# Antibody designs against a Halorubellus DUF7552 domain-containing protein

The starting design is an antibody Fv whose heavy chain (HC) and light chain (LC) sit against helices and loops of a DUF7552 domain-containing protein from Halorubellus. All structures and binding outcomes here come from computation, not measurement.

Target, possibly a single domain: MAATANSSPGSPSLCSLRRRVEALAAPDGAFVVATVDTGIRPVPAAGLRFDSPGAAREAAALTEAYRRALRRYDSRLPRYDVVARRDSCSRR

Starting design: VH: EVQLVESGGGLVQPGGSLRLSCAASGFTFSSYAMHWVRQAPGKGLEWVGALLENGDTDYNSNLKSRFTISRDTSKNTVYLQMNSLRAEDTAVYYCAREYSYGDTRYFDYWGQGTLVTVSS VL: DIQMTQSPSSLSASVGDRVTITCRASESIVYLLSWYQQKPGKAPKLLIYNFNTLQSGVPSRFSGSGSGTDFTLTISSLQPEDFATYYCKQHLIKSLTFGQGTKVEIK

The two are predicted to dock like this:
């Protein structure tokens, strides 16, 4: 089997999880998804903002699911505990 | 100064074997993943495989059965063992150092390459 | 595996021209893309990582843009030393893949 043609070109779970995170985003939102201890904003939620704590918590859960699936491809991918966090600085 | 120097290339008959070396200097060798990338004459870049920081290896699936990556940390050297060589393995073989932090990864230093020619 | 498709395969341009090279991924790589320059007979050299961040020492005429599946390398004013082949590379999935390359020739 030519894995390149049928290999995860857009594994439905990775694509669908990313799209669900993006669908929750609001450009002017006060909340972000970030790590508990260091404030790192990991993919796929990096650069996205959310306008409610509920949307951000759902995005955090989806981010963990996305990263769990992605670690099948890269075992070095950091295992972050991510949470919804109010970002006290305005985003631009 | 970071330096990567490949060696061990040359002419080999189909079905033969060859071991390439990449001697590294100027950085803490065990802190970086090292990669092999090849380029057939007139063609693009093709990833061959990696030796990760923790000693694990990853390979291009098309090459996995014939190629093995290893290291000697006392010599700051990564190796590419190539077996059952074919004409299509003719290429310049580069080693590259991977910068990795969080989700960010890229090849920040490359060696000059060593030519492998597989010809009867 | 994620396929990376570059366009165009080659182009000819004059010094001072704005040059645009595109790279498309077969699935979203979020922003995990880097650009490399390779001059004839030389090893590749990193230009841009994380799609739009210039490596130290790279001239500001180089820039990157895009997101998800579609990414662009731009040279705002082509210089004679920019005659080279350019490659994109994804690093979302450990089976790393390069685009096929774009050769930039000076008229």
């Amino acid at each position: 089997m030519a894995a390149t043609a049928n290999s995860s070109p857009g594994s439905p779970s990775l694509c669908s999880l990313r799209r669900r995170v993006e669908a929750l985003a609001a450009p002017d939102g006060a909340f972000v998804v970030a790590t508990v201890d260091t404030g790192i904003r990991p993919v796929p939620a990096a650069g996205l903002r959310f306008d409610s704590p509920g949307a951000a918590r759902e995005a955090a859960a989806l981010t963990e699911a996305y990263r769990r699936a992605l670690r099948r491809y890269d075992s070095r991918l950091p295992r972050y505990d991510v949470v919804a966090r109010r970002d006290s600085c305005s985003r631009r | 100064e970071v330096q990567l120097v490949e060696s061990g290339g040359g002419l080999v008959q189909p079905g033969g074997s060859l071991r390439l070396s990449c001697a590294a200097s100027g950085f803490t060798f065990s802190s970086y993943a090292m990669h092999w990338v090849r380029q057939a004459p007139g063609k693009g870049l093709e990833w061959v495989g990696a030796l990760l920081e923790n000693g694990d290896t990853d390979y291009n699936s098309n090459l996995k059965s014939r190629f093995t990556i290893s290291r000697d940390t006392s010599k700051n050297t990564v190796y590419l063992q190539m077996n059952s060589l074919r004409a299509e393995d003719t290429a310049v073989y580069y080693c590259a150092r991977e910068y990795s932090y969080g989700d960010t990864r890229y090849f920040d230093y490359w060696g000059q390459g060593t030519l492998v020619t597989v010809s009867s | 595996d994620i396929q990376m498709t570059q366009s165009p395969s080659s182009l000819s341009a004059s010094v001072g021209d704005r040059v645009t090279i595109t790279c498309r991924a077969s699935e979203s790589i979020v922003y995990l893309l880097s650009w490399y320059q390779q001059k004839p007979g030389k090893a590749p050299k990193l230009l841009i990582y994380n799609f739009n961040t210039l490596q130290s020492g790279v001239p500001s005429r180089f820039s990157g843009s895009g997101s998800g599946t579609d990414f662009t390398l731009t040279i705002s004013s082509l210089q004679p030393e920019d005659f080279a082949t350019y490659y994109c590379k994804q690093h979302l999935i450990k089976s790393l893949t390069f685009g096929q390359g774009t050769k930039v020739e000076i008229k």

Numbering is sequential along each chain, and residues without an HC or LC label belong to the target.

HC Glu53 and Glu98 form salt bridges with Arg76, HC Asp103 with Arg67, and HC Arg105 with Asp74. CDR-L1 lies against Arg18, Val43, Pro44 and Ala46, while CDR-L3 covers Leu70, Tyr73 and Asp74. Each design is built on and compared with the current lead, initially this one.

## HC L52E/R105E

HC Leu52 packs on Arg76, and HC Arg105, also near Arg76, pairs with Asp74. With both changed to glutamate, predicted binding is weaker, and no reliable pose emerges. Placing an acid beside Asp74 is a plausible cause, but the two mutations cannot be separated.

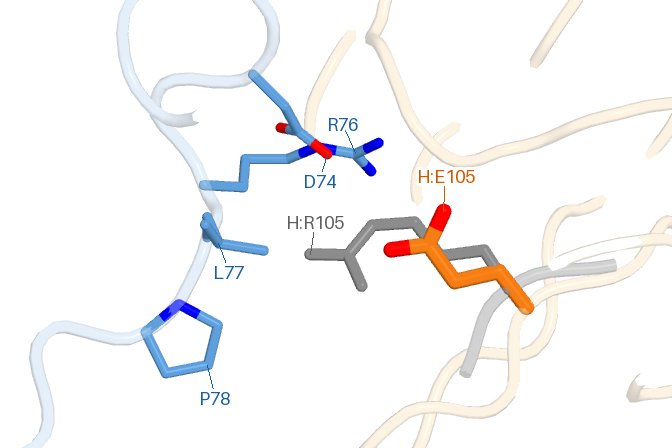
HC R105E, overlaid on the earlier pose near Asp74 and Arg76, with the old side chain gray, the new one orange and target residues blue. Here and below, any dashes link polar atoms that lie close in one sampled model; some don't hold up in repeat predictions, and the text doesn't count them.

## LC L32P

LC Leu32, in CDR-L1, has no consistent target contact. Proline is favored by the calculation, and this design becomes the current lead. It makes no steady contact either, but the pose shifts: LC Leu92 gains Tyr73 and LC Ile93 gains Asp74, while HC Asp103 leaves Val43. Proline may act indirectly by restricting the loop's shape.

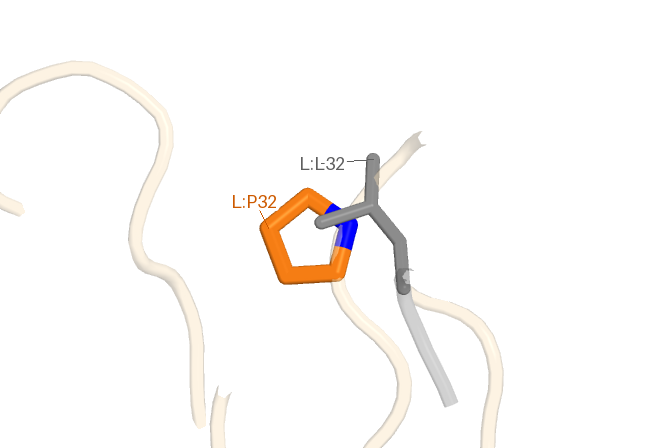
LC L32P, with no target residue close enough to draw.

## HC G102Y

HC Gly102, in CDR-H3, grazes Pro78 and Tyr80. Tyrosine leaves predicted binding about the same and is not kept. Its ring packs on Ile40, Pro78 and Tyr80, so added contact here need not pay.

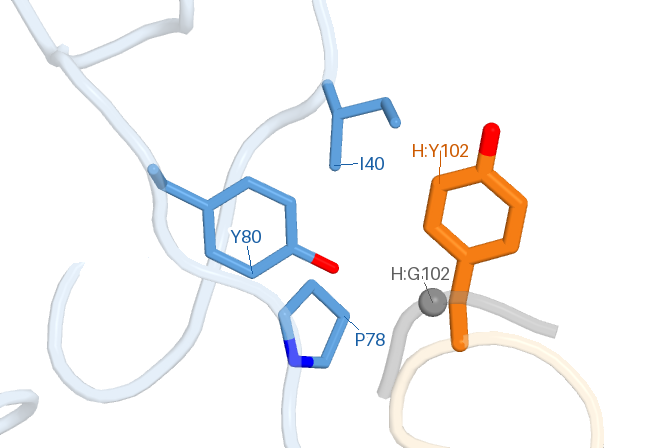
HC G102Y beside Ile40, Pro78 and Tyr80.

## HC G102Q

The same glycine, at the edge of Pro78 and Tyr80, now becomes glutamine. This is expected to help and is carried forward. Glutamine only brushes Ile40, Leu77, Pro78 and Tyr80, which does not explain the gain.

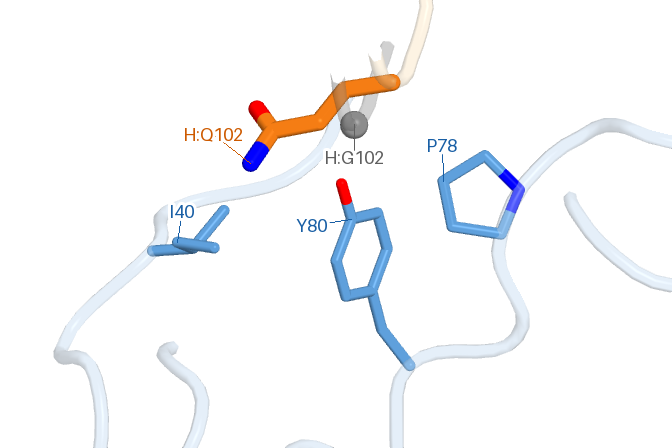
HC G102Q beside Ile40, Pro78 and Tyr80.

## LC S28V

In the current lead, LC Ser28 rests on Leu14 and Cys15 and makes a backbone hydrogen bond with Tyr66. Valine is strongly disfavored by the calculation, and the pose becomes uncertain. A branched, nonpolar side chain may fit poorly where CDR-L1 meets this helix.

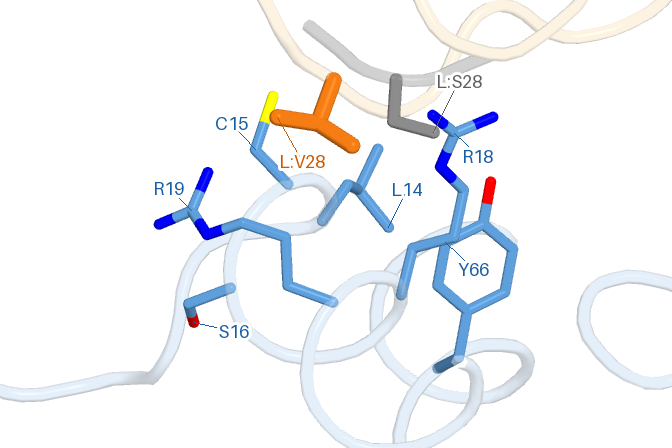
LC S28V, overlaid on the earlier pose near Leu14, Cys15, Arg18 and Tyr66.

## HC S100D with LC Y31L/L92Y

HC Ser100 skims Arg76, LC Tyr31 packs on Val43, and LC Leu92 lies against Leu70, Tyr73 and Asp74. Mutating all three makes predicted binding much weaker. With no dependable pose and no single-mutation comparison, the cause remains open.

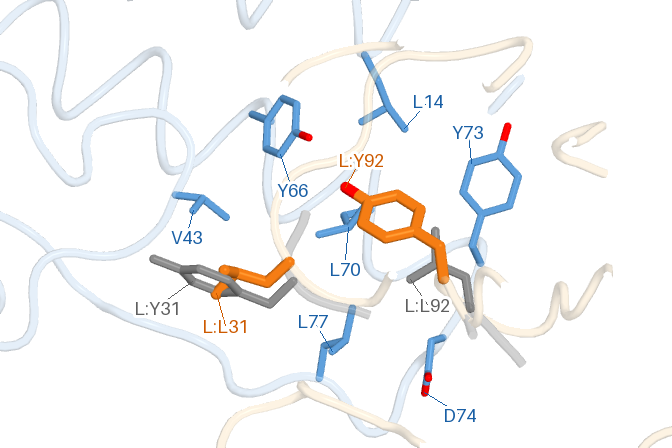
LC L92Y/Y31L, overlaid on the earlier pose near Val43, Leu70, Tyr73 and Asp74.

## HC R105H

HC Arg105 bridges to Asp74 despite the nearby positive charge of Arg76. Histidine is expected to hurt badly, and the complex cannot be placed with confidence. Shorter and mostly neutral, it probably cannot sustain the salt bridge.

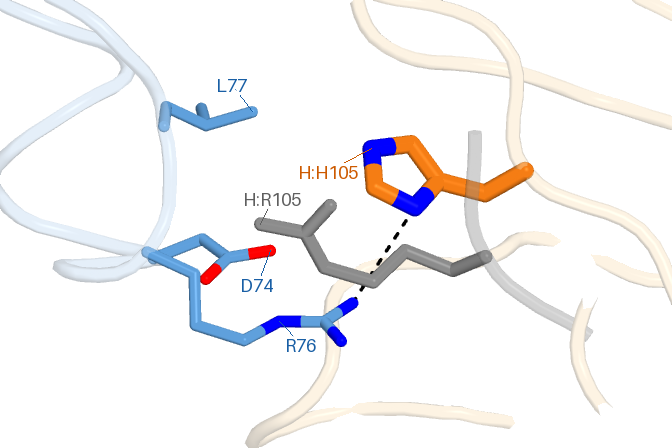
HC R105H near Asp74, Arg76 and Leu77.

## LC K94W

LC Lys94 packs on Tyr73, and their backbones share a hydrogen bond. With tryptophan, predicted binding is far weaker. The ring touches Leu14 and Tyr73, but the backbone bond disappears, and LC Ile2, Leu92 and Ser95 all lose Tyr73. Its bulk likely disturbs the fit around that tyrosine.

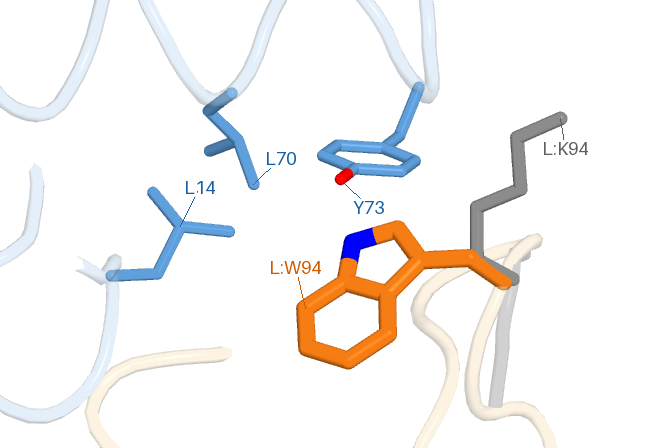
LC K94W near Leu14, Leu70 and Tyr73, with the old binder overlaid on the new pose.

## LC S28I

LC Ser28, which contacts Leu14, Cys15 and Tyr66, becomes isoleucine. The calculation disfavors this mutation. Isoleucine retains only Cys15, while LC Tyr31 trades Val43 for Leu77 and LC Leu92 loses Leu70. Like valine, it branches close to the backbone, which may be the shared problem, although the larger residue costs less.

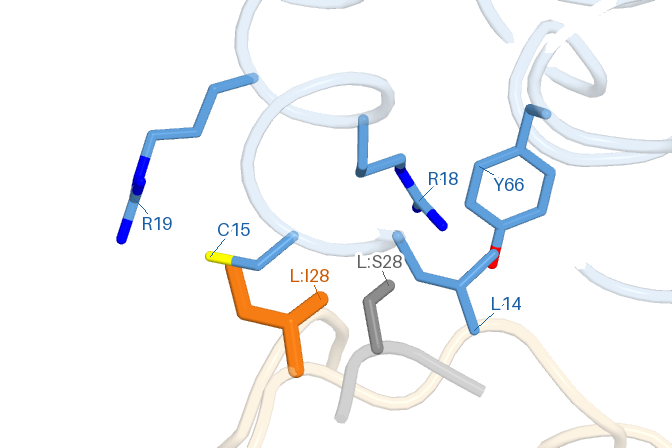
LC S28I near Leu14, Cys15, Arg18 and Tyr66.

## HC Q102G with LC L92G

HC Gln102 lightly touches the surface around Pro78, and LC Leu92 packs on Leu70, Tyr73 and Asp74. With glycine at both, predicted binding is essentially unchanged, and the current lead stays. LC Gly92 has no steady contact, but in a shifted pose HC Asp103 regains Val43 and LC Ser28 hydrogen-bonds to Glu22. These gains may offset the lost packing.

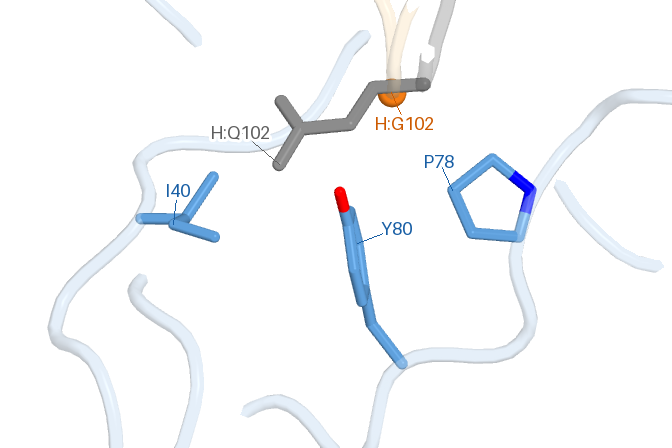
HC Q102G beside Ile40, Pro78 and Tyr80.

## HC D58S with LC Y31F

HC Asp58, in CDR-H2, makes no lasting contact, while LC Tyr31 sits on Val43. Predicted binding is stronger with this pair, which joins the current lead. LC Phe31 now packs on Leu70 and Leu77, LC Ile29 reaches Leu14, and LC Ser28 gains a backbone hydrogen bond with Arg18. Losing the hydroxyl plausibly suits the ring to the leucines, though HC Ser58, still out of contact, could also contribute.

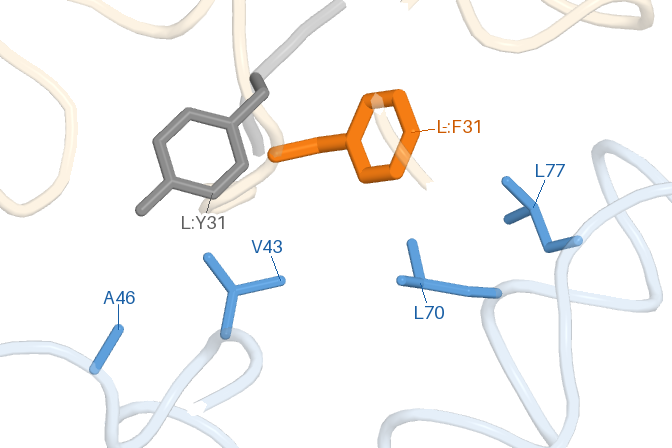
LC Y31F among Val43, Ala46, Leu70 and Leu77.

## HC L52I/Q102G with LC H91N

HC Leu52 packs on Arg76, HC Gln102 brushes the Pro78 region, and LC His91 grazes Asp74. The combination is expected to help and becomes the current lead. Each replacement keeps similar contacts, and HC Arg105 adds packing on Arg76. A subtle reseating is possible, but no single mutation can be credited.

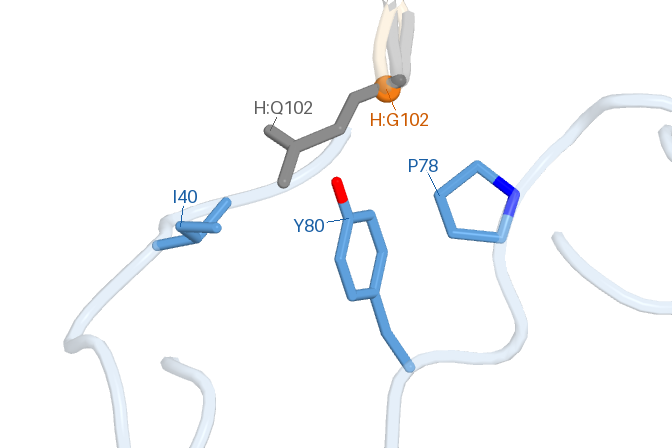
HC Q102G near Ile40, Pro78 and Tyr80.

## HC A33V/E53R with LC L92F

HC Ala33 lies at the fringe of Arg76, HC Glu53 forms a salt bridge with it, and LC Leu92 packs on Leu70 and Tyr73. Predicted binding is weaker for this design. HC Val33 packs on Arg76 and LC Phe92 adds Leu14, but HC Arg53 faces Arg76 with a like charge, and the pose shifts. The charge reversal is the likeliest cause, though it is not isolated.

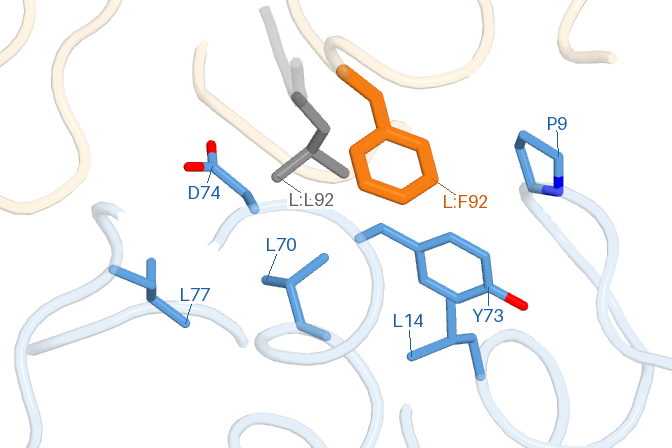
LC L92F near Leu14, Leu70 and Tyr73.

## LC I93S

LC Ile93 packs on Asp74 and makes a backbone hydrogen bond with it. The calculation heavily disfavors serine. It still touches Asp74 but hydrogen-bonds to the Tyr73 backbone instead, while LC Val30 loses its bond with Tyr66 and LC Pro32 and Phe51 leave Val43. Isoleucine's bulk may help seat the light chain as a whole.

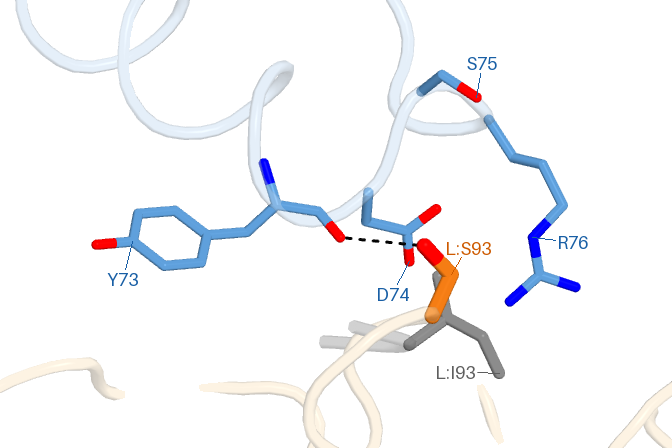
LC I93S beside Tyr73, Asp74 and Arg76.

## HC S100R

HC Ser100 makes only glancing contact with Arg76. Arginine has little effect on predicted binding and is not adopted. It packs on Arg76, while HC Arg105 loses that packing. Added contact and charge repulsion may roughly cancel.

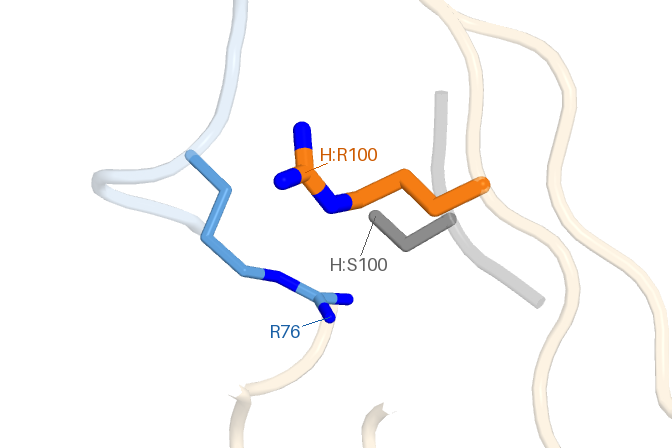
HC S100R beside Arg76.

## HC R105Y

HC Arg105 pairs with Asp74 and packs on Arg76. Tyrosine makes predicted binding much weaker. It packs on Arg76 and Leu77 but forms no salt bridge. Every replacement tried here gives up arginine's full positive charge, suggesting that the Asp74 pairing outweighs any repulsion from Arg76.

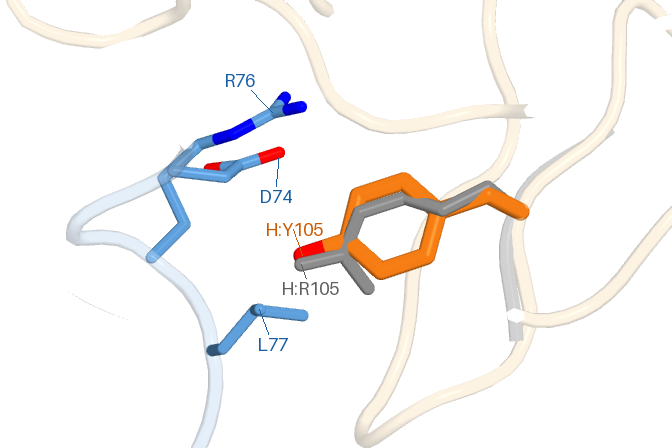
HC R105Y near Asp74, Arg76 and Leu77.

## The resulting design

The best design overall carries HC L52I/D58S and LC Y31F/L32P/H91N, with HC position 102 back at glycine. Its predicted binding is much stronger than the starting design's, and its interface is modelled with confidence.

Sequence: VH: EVQLVESGGGLVQPGGSLRLSCAASGFTFSSYAMHWVRQAPGKGLEWVGALIENGDTSYNSNLKSRFTISRDTSKNTVYLQMNSLRAEDTAVYYCAREYSYGDTRYFDYWGQGTLVTVSS VL: DIQMTQSPSSLSASVGDRVTITCRASESIVFPLSWYQQKPGKAPKLLIYNFNTLQSGVPSRFSGSGSGTDFTLTISSLQPEDFATYYCKQNLIKSLTFGQGTKVEIK

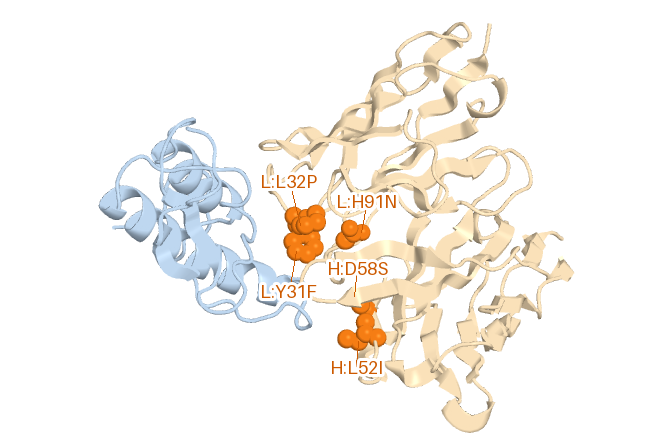
The whole complex, with the target pale blue, the binder pale orange and side chains that differ from the start as orange spheres.

## What the target wants

On the heavy chain, the predictions favor complementary charges, most clearly HC Arg105 against Asp74. The best design also retains HC Glu53 and Glu98 against Arg76 and HC Asp103 against Arg67, although none is tested alone. Aliphatic HC Ile52 packs on Arg76.

On the light chain, they favor a small serine at LC 28, proline at LC 32, and LC Ile93 and Lys94 holding Asp74 and Tyr73 through packing and backbone hydrogen bonds. Nonpolar LC Phe31 against Leu70 and Leu77 belongs to a favored pair of mutations. LC Leu92 and HC positions 100 and 102 appear more tolerant.

The calculations argue against replacing HC Arg105, branched hydrophobic residues at LC 28, shrinking LC Ile93 to serine, tryptophan at LC 94 and, less certainly, a positive charge at HC 53. Extra packing is not expected to compensate for a lost salt bridge to Asp74 or a broken backbone bond with Tyr73.